Side-chain changes in a minibinder for a Rhodanobacter four-helix-bundle protein

The starting design is a 66-residue helical minibinder that lays its third helix against a PA2169 family four-helix-bundle protein from Rhodanobacter. All structures and binding outcomes here come from computation, not measurement.

Target: MTTILAGTICNPLIRRGIDLCRLYRRAASAVNEPGLRAVLEEDAQTLAAVIADVQHEVEQAGGEPRTRGSWRAALRWRLFETMAHAGTRRDSTWIRELAQDEAALLRAFERAIAGLPEAFAKGLRRQLPRLRGIHLDMHELASHARS

Starting design: MSRSEREFLESLDELERSPSPRTRAAARAVRAYYERKGAEGVWSFKVLLRKYRRNPEKLEKLAARA

This is the structural model for those sequences.
């Protein structure tokens, strides 16, 4: 029971996290403002650490943790990147997209915690402060981008 | 001046009054960056002030490179 729930619930989070981490790294190399690059690099590192910890939790529960992202996400990001660089407000476009995807991942973590046995939910819940830290960064960047 | 910019400058003023010489040096580096960039400098450095308030050497390095 616990092994099946761990893989079934956590591996989609791991996949989405891997996809999003790649997006943060692409954005960090693409944005022009140096301080934005620093924030995005730091948040990517934090997200990678969260995903590694979730992978470890799946292994500890006897499951097989996912190690790869999805090809659909990779295609979506290529198209997005082309469109973002064609526009005149590249940094803002990247920040808005990252903020949306980050918020969706945070909500997915919160929903997954509700669906897991307490022992495993506790492990995921331990990650929430780091994810909420990223969320605060992105919320502040996204609100400023609109001004 | 936006609320975000006002909050940033208030945070920066607070750091410039810190008893730590390293924190004051970092705050001055961030202020120098803000003077070069104006409101654009607030975008990222409001976040960076919050993240690195306890690591003034990194904050100063980021501000100097920017």
């Amino acid at each position: 029971m616990t092994t099946i729930l761990a893989g079934t619930i956590c591996n989609p989070l791991i996949r989405r996290g891997i996809d999003l981490c790649r997006l943060y790294r692409r954005a960090a190399s693409a944005v022009n403002e140096p301080g934005l690059r620093a924030v995005l690099e730091e948040d990517a590192q934090t997200l990678a650490a969260v995903i590694a910890d979730v992978q470890h939790e799946v292994e500890q529960a006897g499951g097989e943790p996912r190690t790869r992202g999805s090809w659909r996400a990779a295609l979506r990001w290529r198209l997005f990147e082309t469109m973002a660089h064609a526009g005149t407000r590249r940094d803002s476009t990247w920040i808005r997209e990252l903020a949306q995807d980050e918020a969706a991942l945070l909500r997915a973590f919160e929903r997954a915690i509700a669906g897991l046995p307490e022992a495993f939910a506790k492990g995921l819940r331990r990650q929430l402060p780091r994810l909420r830290g990223i969320h605060l960064d992105m919320h502040e960047l996204a609100s400023h981008a609109r001004s | 001046m936006s609320r975000s910019e006002r909050e940033f400058l208030e945070s920066l003023d607070e750091l410039e009054r810190s008893p730590s010489p390293r924190t004051r040096a970092a705050a001055r580096a961030v202020r120098a960056y803000y003077e070069r960039k104006g409101a654009e400098g607030v975008w990222s450095f409001k976040v960076l002030l919050r993240k690195y308030r306890r690591n003034p050497e990194k904050l100063e390095k980021l501000a100097a490179r920017a």

The binder's Trp43, Val47 and Leu48 cover a largely nonpolar strip that includes the target's Gly35, Leu36, Val39 and Leu141. Nearby, the binder's Arg50, Lys51 and Lys58 meet the target's acidic Glu42, Asp43, Asp137 and Glu140. Every change is made in the binder and judged against the baseline, the best design so far.

Q: Evaluate the effect of p.Ser44Ala on predicted affinity for the target.

A: There is no discernible effect. Alanine gives up serine's hydrogen bond to the target's Glu33 but still sits against Gly35 and Leu36, so the hydroxyl appears dispensable. The starting design remains the baseline.

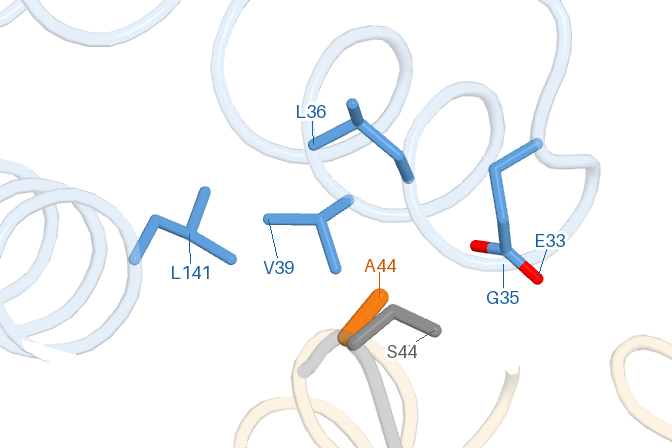
The p.Ser44Ala change near Glu33, Gly35 and Leu36, with the old side chain gray, the new one orange and target residues blue. Throughout, dashed lines are the polar contacts of just the one model drawn; the text goes by what most predictions agree on, which may be fewer bonds.

Q: Would p.Phe45Leu with p.Tyr52Leu disrupt binding?

A: Yes, predicted binding is severely disrupted, and the pair is dropped. Phe45 only grazes the target's Gly35 in the baseline, while Tyr52 hydrogen-bonds to the target's Glu42. The new design has no reliable placement, so its contacts cannot show which change matters.

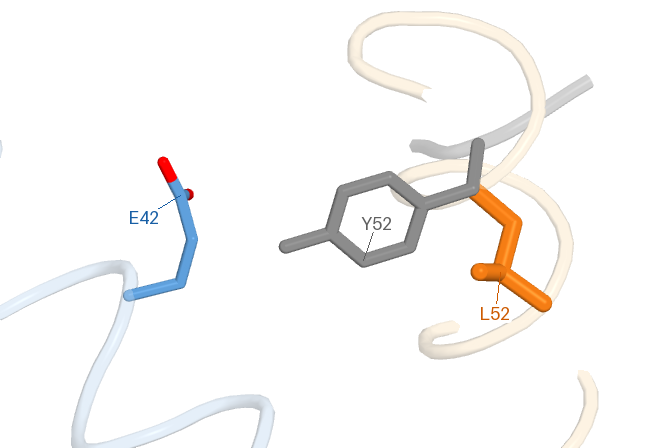
The p.Tyr52Leu change beside the target's Glu42.

Q: Does p.Val42Met with p.Trp43Ile weaken binding?

A: No, predicted binding looks unaffected, and the baseline stands. Met42 loses valine's contact with the target's His144. Tryptophan spreads from the target's Leu36 to Ile95 and Ala145 and hydrogen-bonds to the Leu141 backbone, whereas isoleucine touches only Leu141 and His144. The large ring's extra reach apparently adds little.

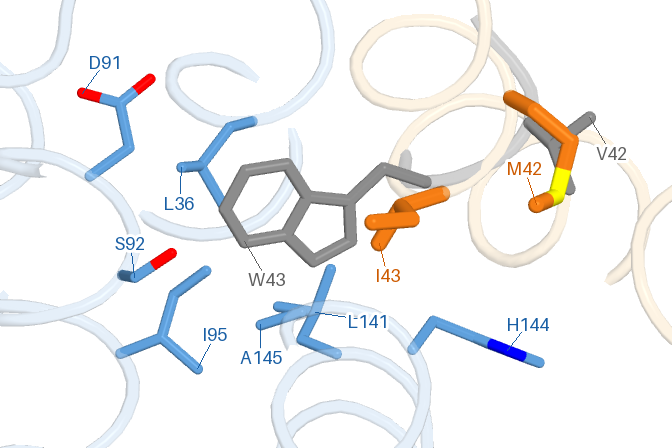
The p.Trp43Ile and p.Val42Met changes near the target's Leu36, Ile95, Leu141 and His144.

Q: Evaluate the effect of p.Gly41His, p.Trp43Ile and p.Val47Ile on affinity.

A: Predicted affinity increases, and this design becomes the baseline. His41, in a binder loop, adds a hydrogen bond to the target's Glu33, although the binder's Tyr33 loses its own. Ile43 rests on the target's Glu140, Leu141 and His144. Ile47 keeps valine's partners, Val39, Asp137 and Leu141, perhaps filling that space better. The binder's Lys46 also gains a salt bridge to Glu140. No single change can be credited.

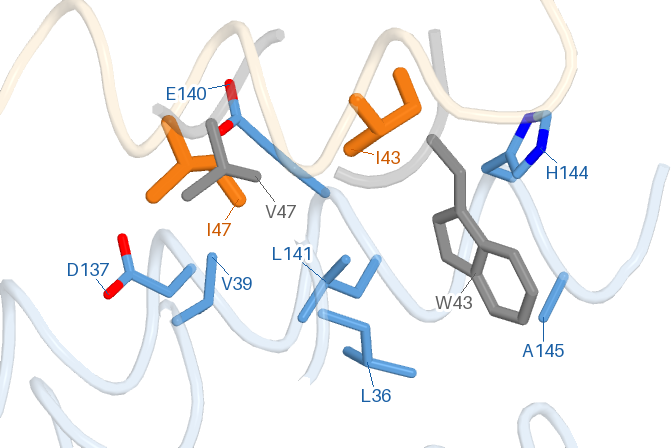
The p.Trp43Ile and p.Val47Ile changes near the target's Val39, Asp137, Leu141 and His144.

Q: Would p.His41Gly, p.Ile43Gln and p.Ile47Leu disrupt binding?

A: Yes, modelled binding falls sharply, and none is kept. No dependable bound arrangement emerges. The design removes the histidine that meets the target's Glu33 and alters both isoleucines that touch Leu141, so several causes are possible.

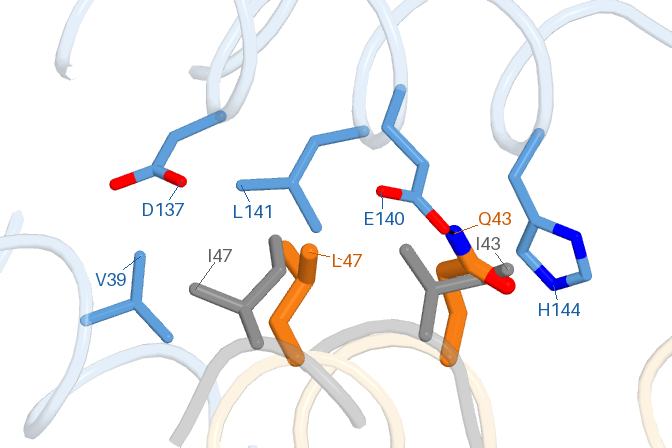
The p.Ile47Leu and p.Ile43Gln changes near the target's Val39, Leu141 and His144.

Q: Does p.Lys51Asn weaken binding?

A: Yes, predicted binding is much weaker, so lysine stays. Lys51, on the third helix, lies along the target's Glu42 and forms salt bridges with the target's Asp43 and Asp137. Short, neutral asparagine merely brushes Asp137. This acidic cluster seems to need a long, positively charged partner.

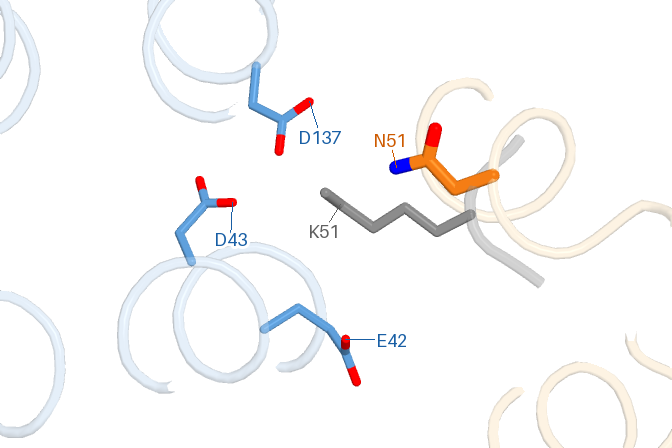
The p.Lys51Asn change among the target's Glu42, Asp43 and Asp137.

Q: Evaluate the effect of p.Ile43Leu, p.Arg50Glu and p.Tyr52Glu on affinity.

A: Predicted affinity decreases greatly, and the baseline holds. In the baseline, Arg50 pairs with the target's Asp137 and Glu140, and Tyr52 hydrogen-bonds to Glu42. Glutamates there would face like charges, which plausibly explains why the design finds no convincing fit. The leucine's own effect cannot be separated.

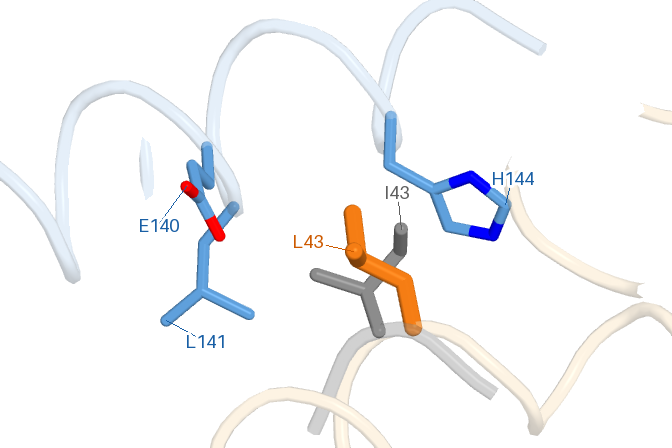
The p.Ile43Leu change beside the target's Glu140, Leu141 and His144.

Q: Would p.Ser4Ala, p.His41Gly and p.Ile47Leu disrupt binding?

A: Yes, predicted binding weakens, and the changes are set aside. Binder position 4 makes no lasting target contact either way. Gly41 reaches the target's Glu33 only through a backbone hydrogen bond. Leu47 keeps isoleucine's partners and adds Glu140, while the binder's Arg65 loses a salt bridge to the target's Glu41. The contacts do not single out a cause.

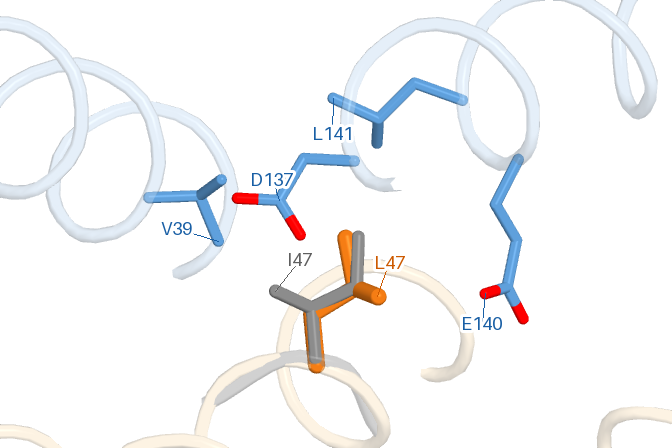
The p.Ile47Leu change near the target's Val39, Asp137, Glu140 and Leu141.

Q: Does p.Leu48Val with p.Lys51Phe and p.Arg65Pro weaken binding?

A: Yes, the prediction is far poorer, and the baseline is unchanged. The binder's position becomes uncertain. Valine shortens a side chain that covers the target's Gly35, Ala38 and Val39, and phenylalanine removes the charge facing Asp43 and Asp137. Proline removes the bridge to the target's Glu41 and may distort the fourth helix. Losing Lys51 could suffice, given the asparagine result.

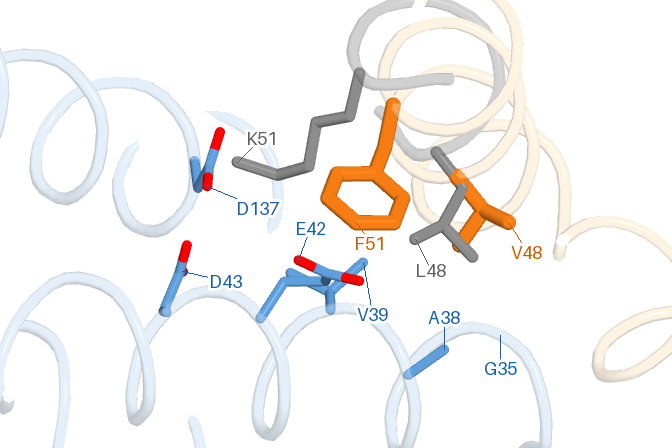
The p.Lys51Phe and p.Leu48Val changes, laid onto the baseline's pose, near the target's Val39, Glu42, Asp43 and Asp137.

Q: Evaluate the effect of p.Ile47Phe on affinity.

A: Predicted affinity drops steeply, so isoleucine stays. Ile47 fits among the target's Val39, Asp137 and Leu141, while the phenylalanine design has no trustworthy placement. The rigid ring is probably too bulky for that space.

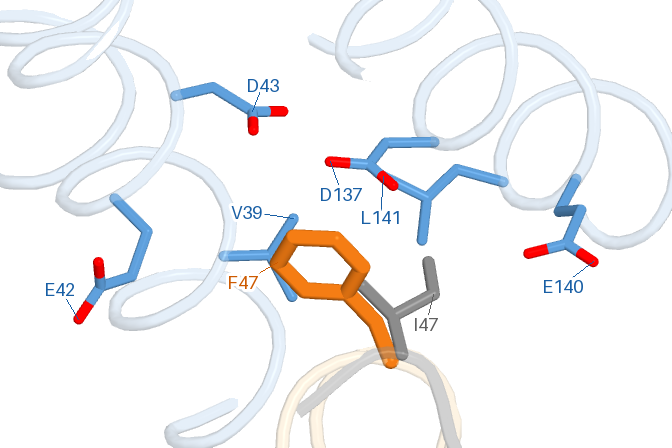
The p.Ile47Phe change, laid onto the baseline's pose, near the target's Val39, Asp137 and Leu141.

Q: Would p.Lys58Ser disrupt binding?

A: Yes, binding is predicted to weaken, and lysine is retained. Lys58 extends from the fourth helix to form a salt bridge with the target's Glu42. Serine lacks both the reach and the charge, and makes no persistent contact. That bridge appears to contribute.

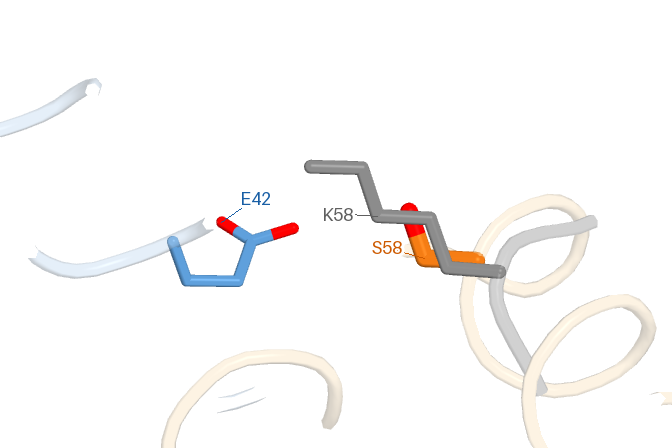
The p.Lys58Ser change near the target's Glu42.

Q: Does p.Ile47Leu alone weaken binding?

A: Yes, modelled binding is much weaker, and the change is dropped. Leucine still touches the target's Val39 and Leu141 but trades Asp137 for Glu140. The binder's Arg50 loses its bridge to Asp137, and Lys51 its contact with Glu42. Leucine branches farther from the backbone than isoleucine or valine, which may unsettle the fit. The contacts do not explain why the loss is milder alongside p.Ser4Ala and p.His41Gly.

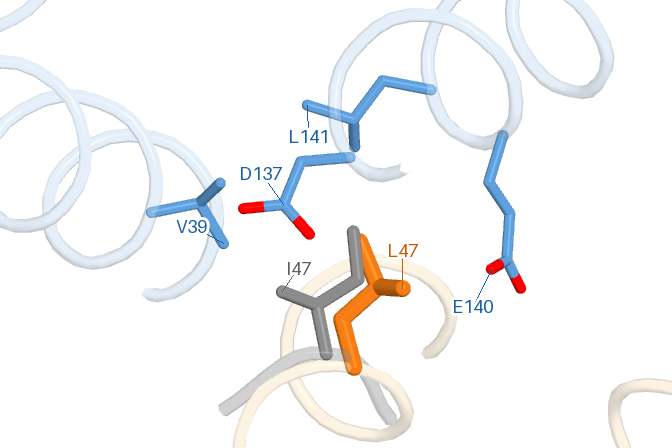
The p.Ile47Leu change among the target's Val39, Asp137, Glu140 and Leu141.

Q: Evaluate the effect of p.Phe45Leu alone on affinity.

A: Predicted affinity is about the same, so the baseline stands. Leucine loses the ring's contact with the target's Gly35 at no evident cost. This casts suspicion on p.Tyr52Leu in the earlier pair, though that design has a different baseline.

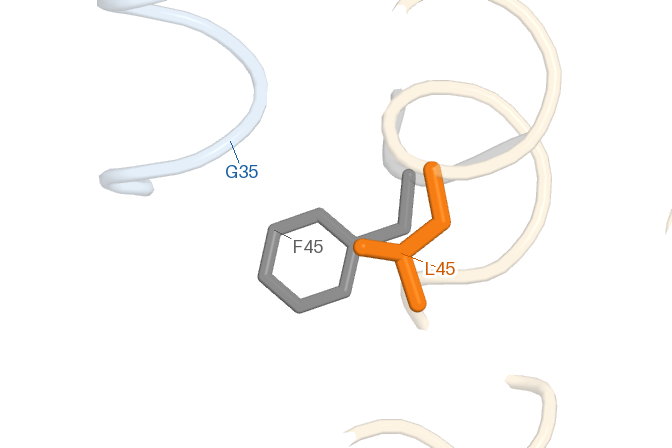
The p.Phe45Leu change beside the target's Gly35.

Q: Would p.Ile43Thr with p.Arg65Tyr disrupt binding?

A: No, it enhances predicted binding, and both changes enter the baseline. Threonine, branched like isoleucine, keeps the contacts with the target's Glu140, Leu141 and His144. Tyr65 exchanges arginine's contacts with the target's Ala38 and Glu41 for one with Pro34. Aromatic rings often sit well against proline, but neither change is tested alone.

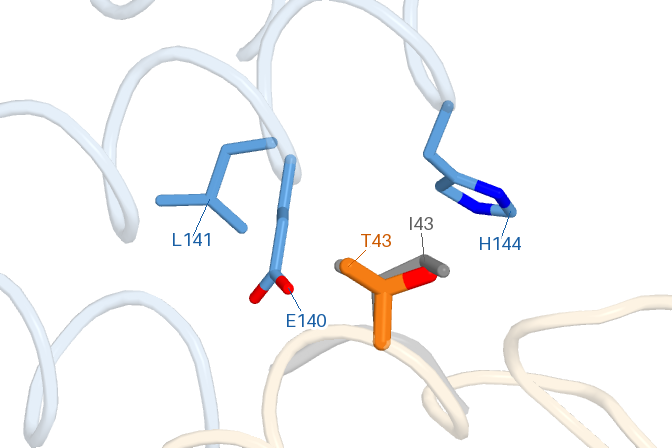
The p.Ile43Thr change beside the target's Glu140, Leu141 and His144.

Q: Does p.Lys46His with p.Lys51Pro and p.Lys58Arg weaken binding?

A: Yes, predicted binding is far weaker, and none is carried forward. The design settles into no clear position. In the baseline these lysines bridge to the target's Glu140, Asp43, Asp137 and Glu42. Arginine preserves the charge, but histidine is mostly neutral, and proline both removes Lys51's charge and probably kinks the main binding helix.

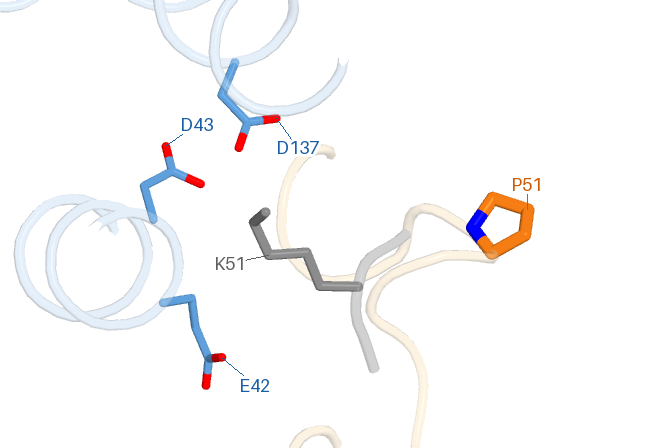
The p.Lys51Pro change, laid onto the baseline's pose, near the target's Glu42, Asp43 and Asp137.

Q: Evaluate the effect of p.Ala66Leu on affinity.

A: Predicted affinity increases, giving a new baseline. Ala66, at the binder's tail, has no steady partner in the preceding baseline, whereas leucine reaches the target's Pro34. Covering that nonpolar ring is a likely source of the gain. The binder's Tyr33 also replaces Ser44 in hydrogen-bonding to the target's Glu33, and the binder's Glu7 no longer lies close to the like-charged Glu140.

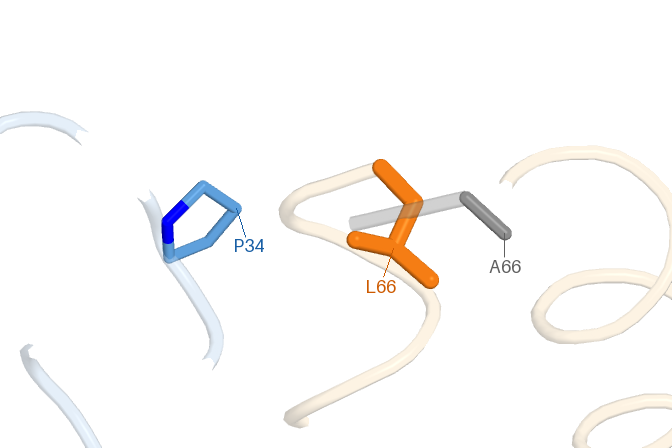
The p.Ala66Leu change beside the target's Pro34.

Q: Would p.Phe45Tyr, p.Leu48Met and p.Lys58Glu disrupt binding?

A: Yes, computed binding is badly disrupted, and the baseline holds. Tyr45 adds a hydrogen bond to the target's Glu33, and Met48 keeps Ala38 and Val39 but loses Gly35. Glu58 forfeits the bridge to the target's Glu42 and carries the same charge as its former partner. That reversal is a plausible cause, given the serine result, but is not isolated.

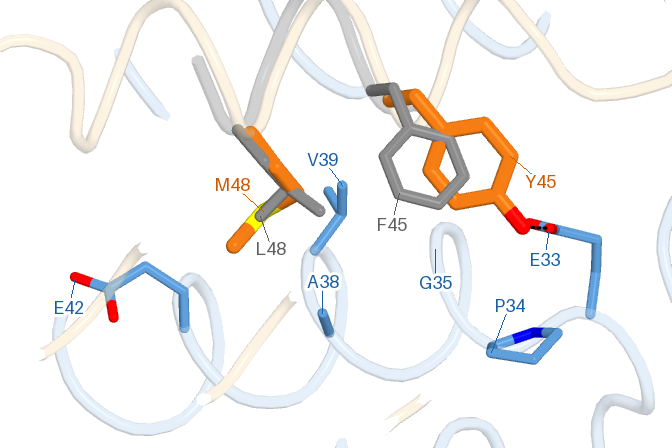
The p.Leu48Met and p.Phe45Tyr changes near the target's Glu33, Gly35, Ala38 and Val39.

Q: Does p.Thr43Ile with p.Ser44Ala and p.Tyr52Phe weaken binding?

A: No, it strengthens predicted binding, and all three are kept. Ile43 touches the same target residues as threonine, and Ala44 stays against Gly35. Phe52 loses the hydrogen bond to the target's Glu42 but remains in contact with it. Each change removes a hydroxyl, which may make the interface cheaper to bury, though the contacts show no obvious gain.

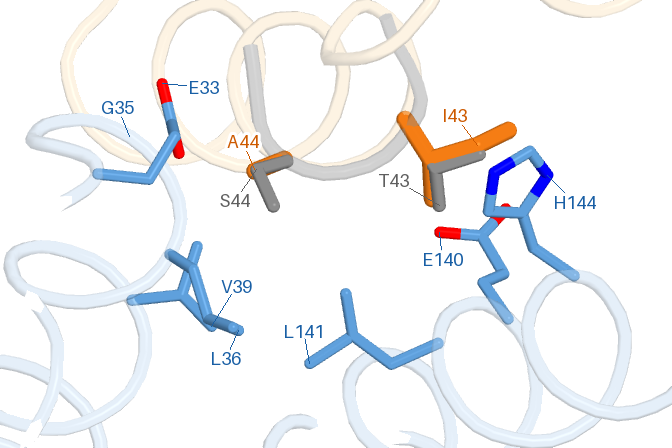
The p.Thr43Ile and p.Ser44Ala changes near the target's Gly35, Glu140, Leu141 and His144.

This last design is the best overall, with a confidently modelled interface and far better predicted binding than the start. It carries p.Gly41His, p.Trp43Ile, p.Ser44Ala, p.Val47Ile, p.Tyr52Phe, p.Arg65Tyr and p.Ala66Leu.

Final design: MSRSEREFLESLDELERSPSPRTRAAARAVRAYYERKGAEHVIAFKILLRKFRRNPEKLEKLAAYL

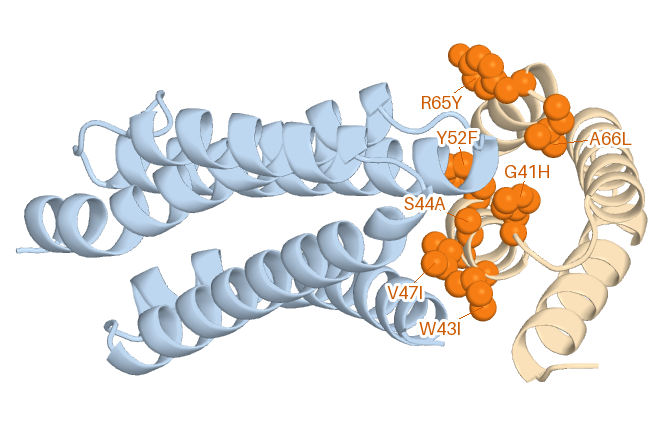
The final complex, with the target pale blue, the binder pale orange and side chains that differ from the start as orange spheres.

Against this target, the predictions favor a snug nonpolar center bordered by positive charge. Binder position 47 suits isoleucine or valine against the target's Val39 and Leu141, while Leu48 covers Gly35, Ala38 and Val39. Position 43 needs no large ring, as isoleucine or threonine serves against the target's Leu141 and His144. The binder's Lys51 and Lys58 are the best-supported charges, meeting the target's Asp137 and Glu42, with Lys46 and Arg50 also pairing with Glu140.

At the edges, the predictions favor leucine at binder position 66 against the target's Pro34. They also accommodate His41 beside the target's Glu33, a small residue at 44 and an aromatic ring at 52, with no hydroxyl required at either of the last two. They argue against leucine or phenylalanine at 47, against short neutral replacements for Lys51 or Lys58 and, less directly, against helix prolines or acidic side chains facing the target's acidic cluster.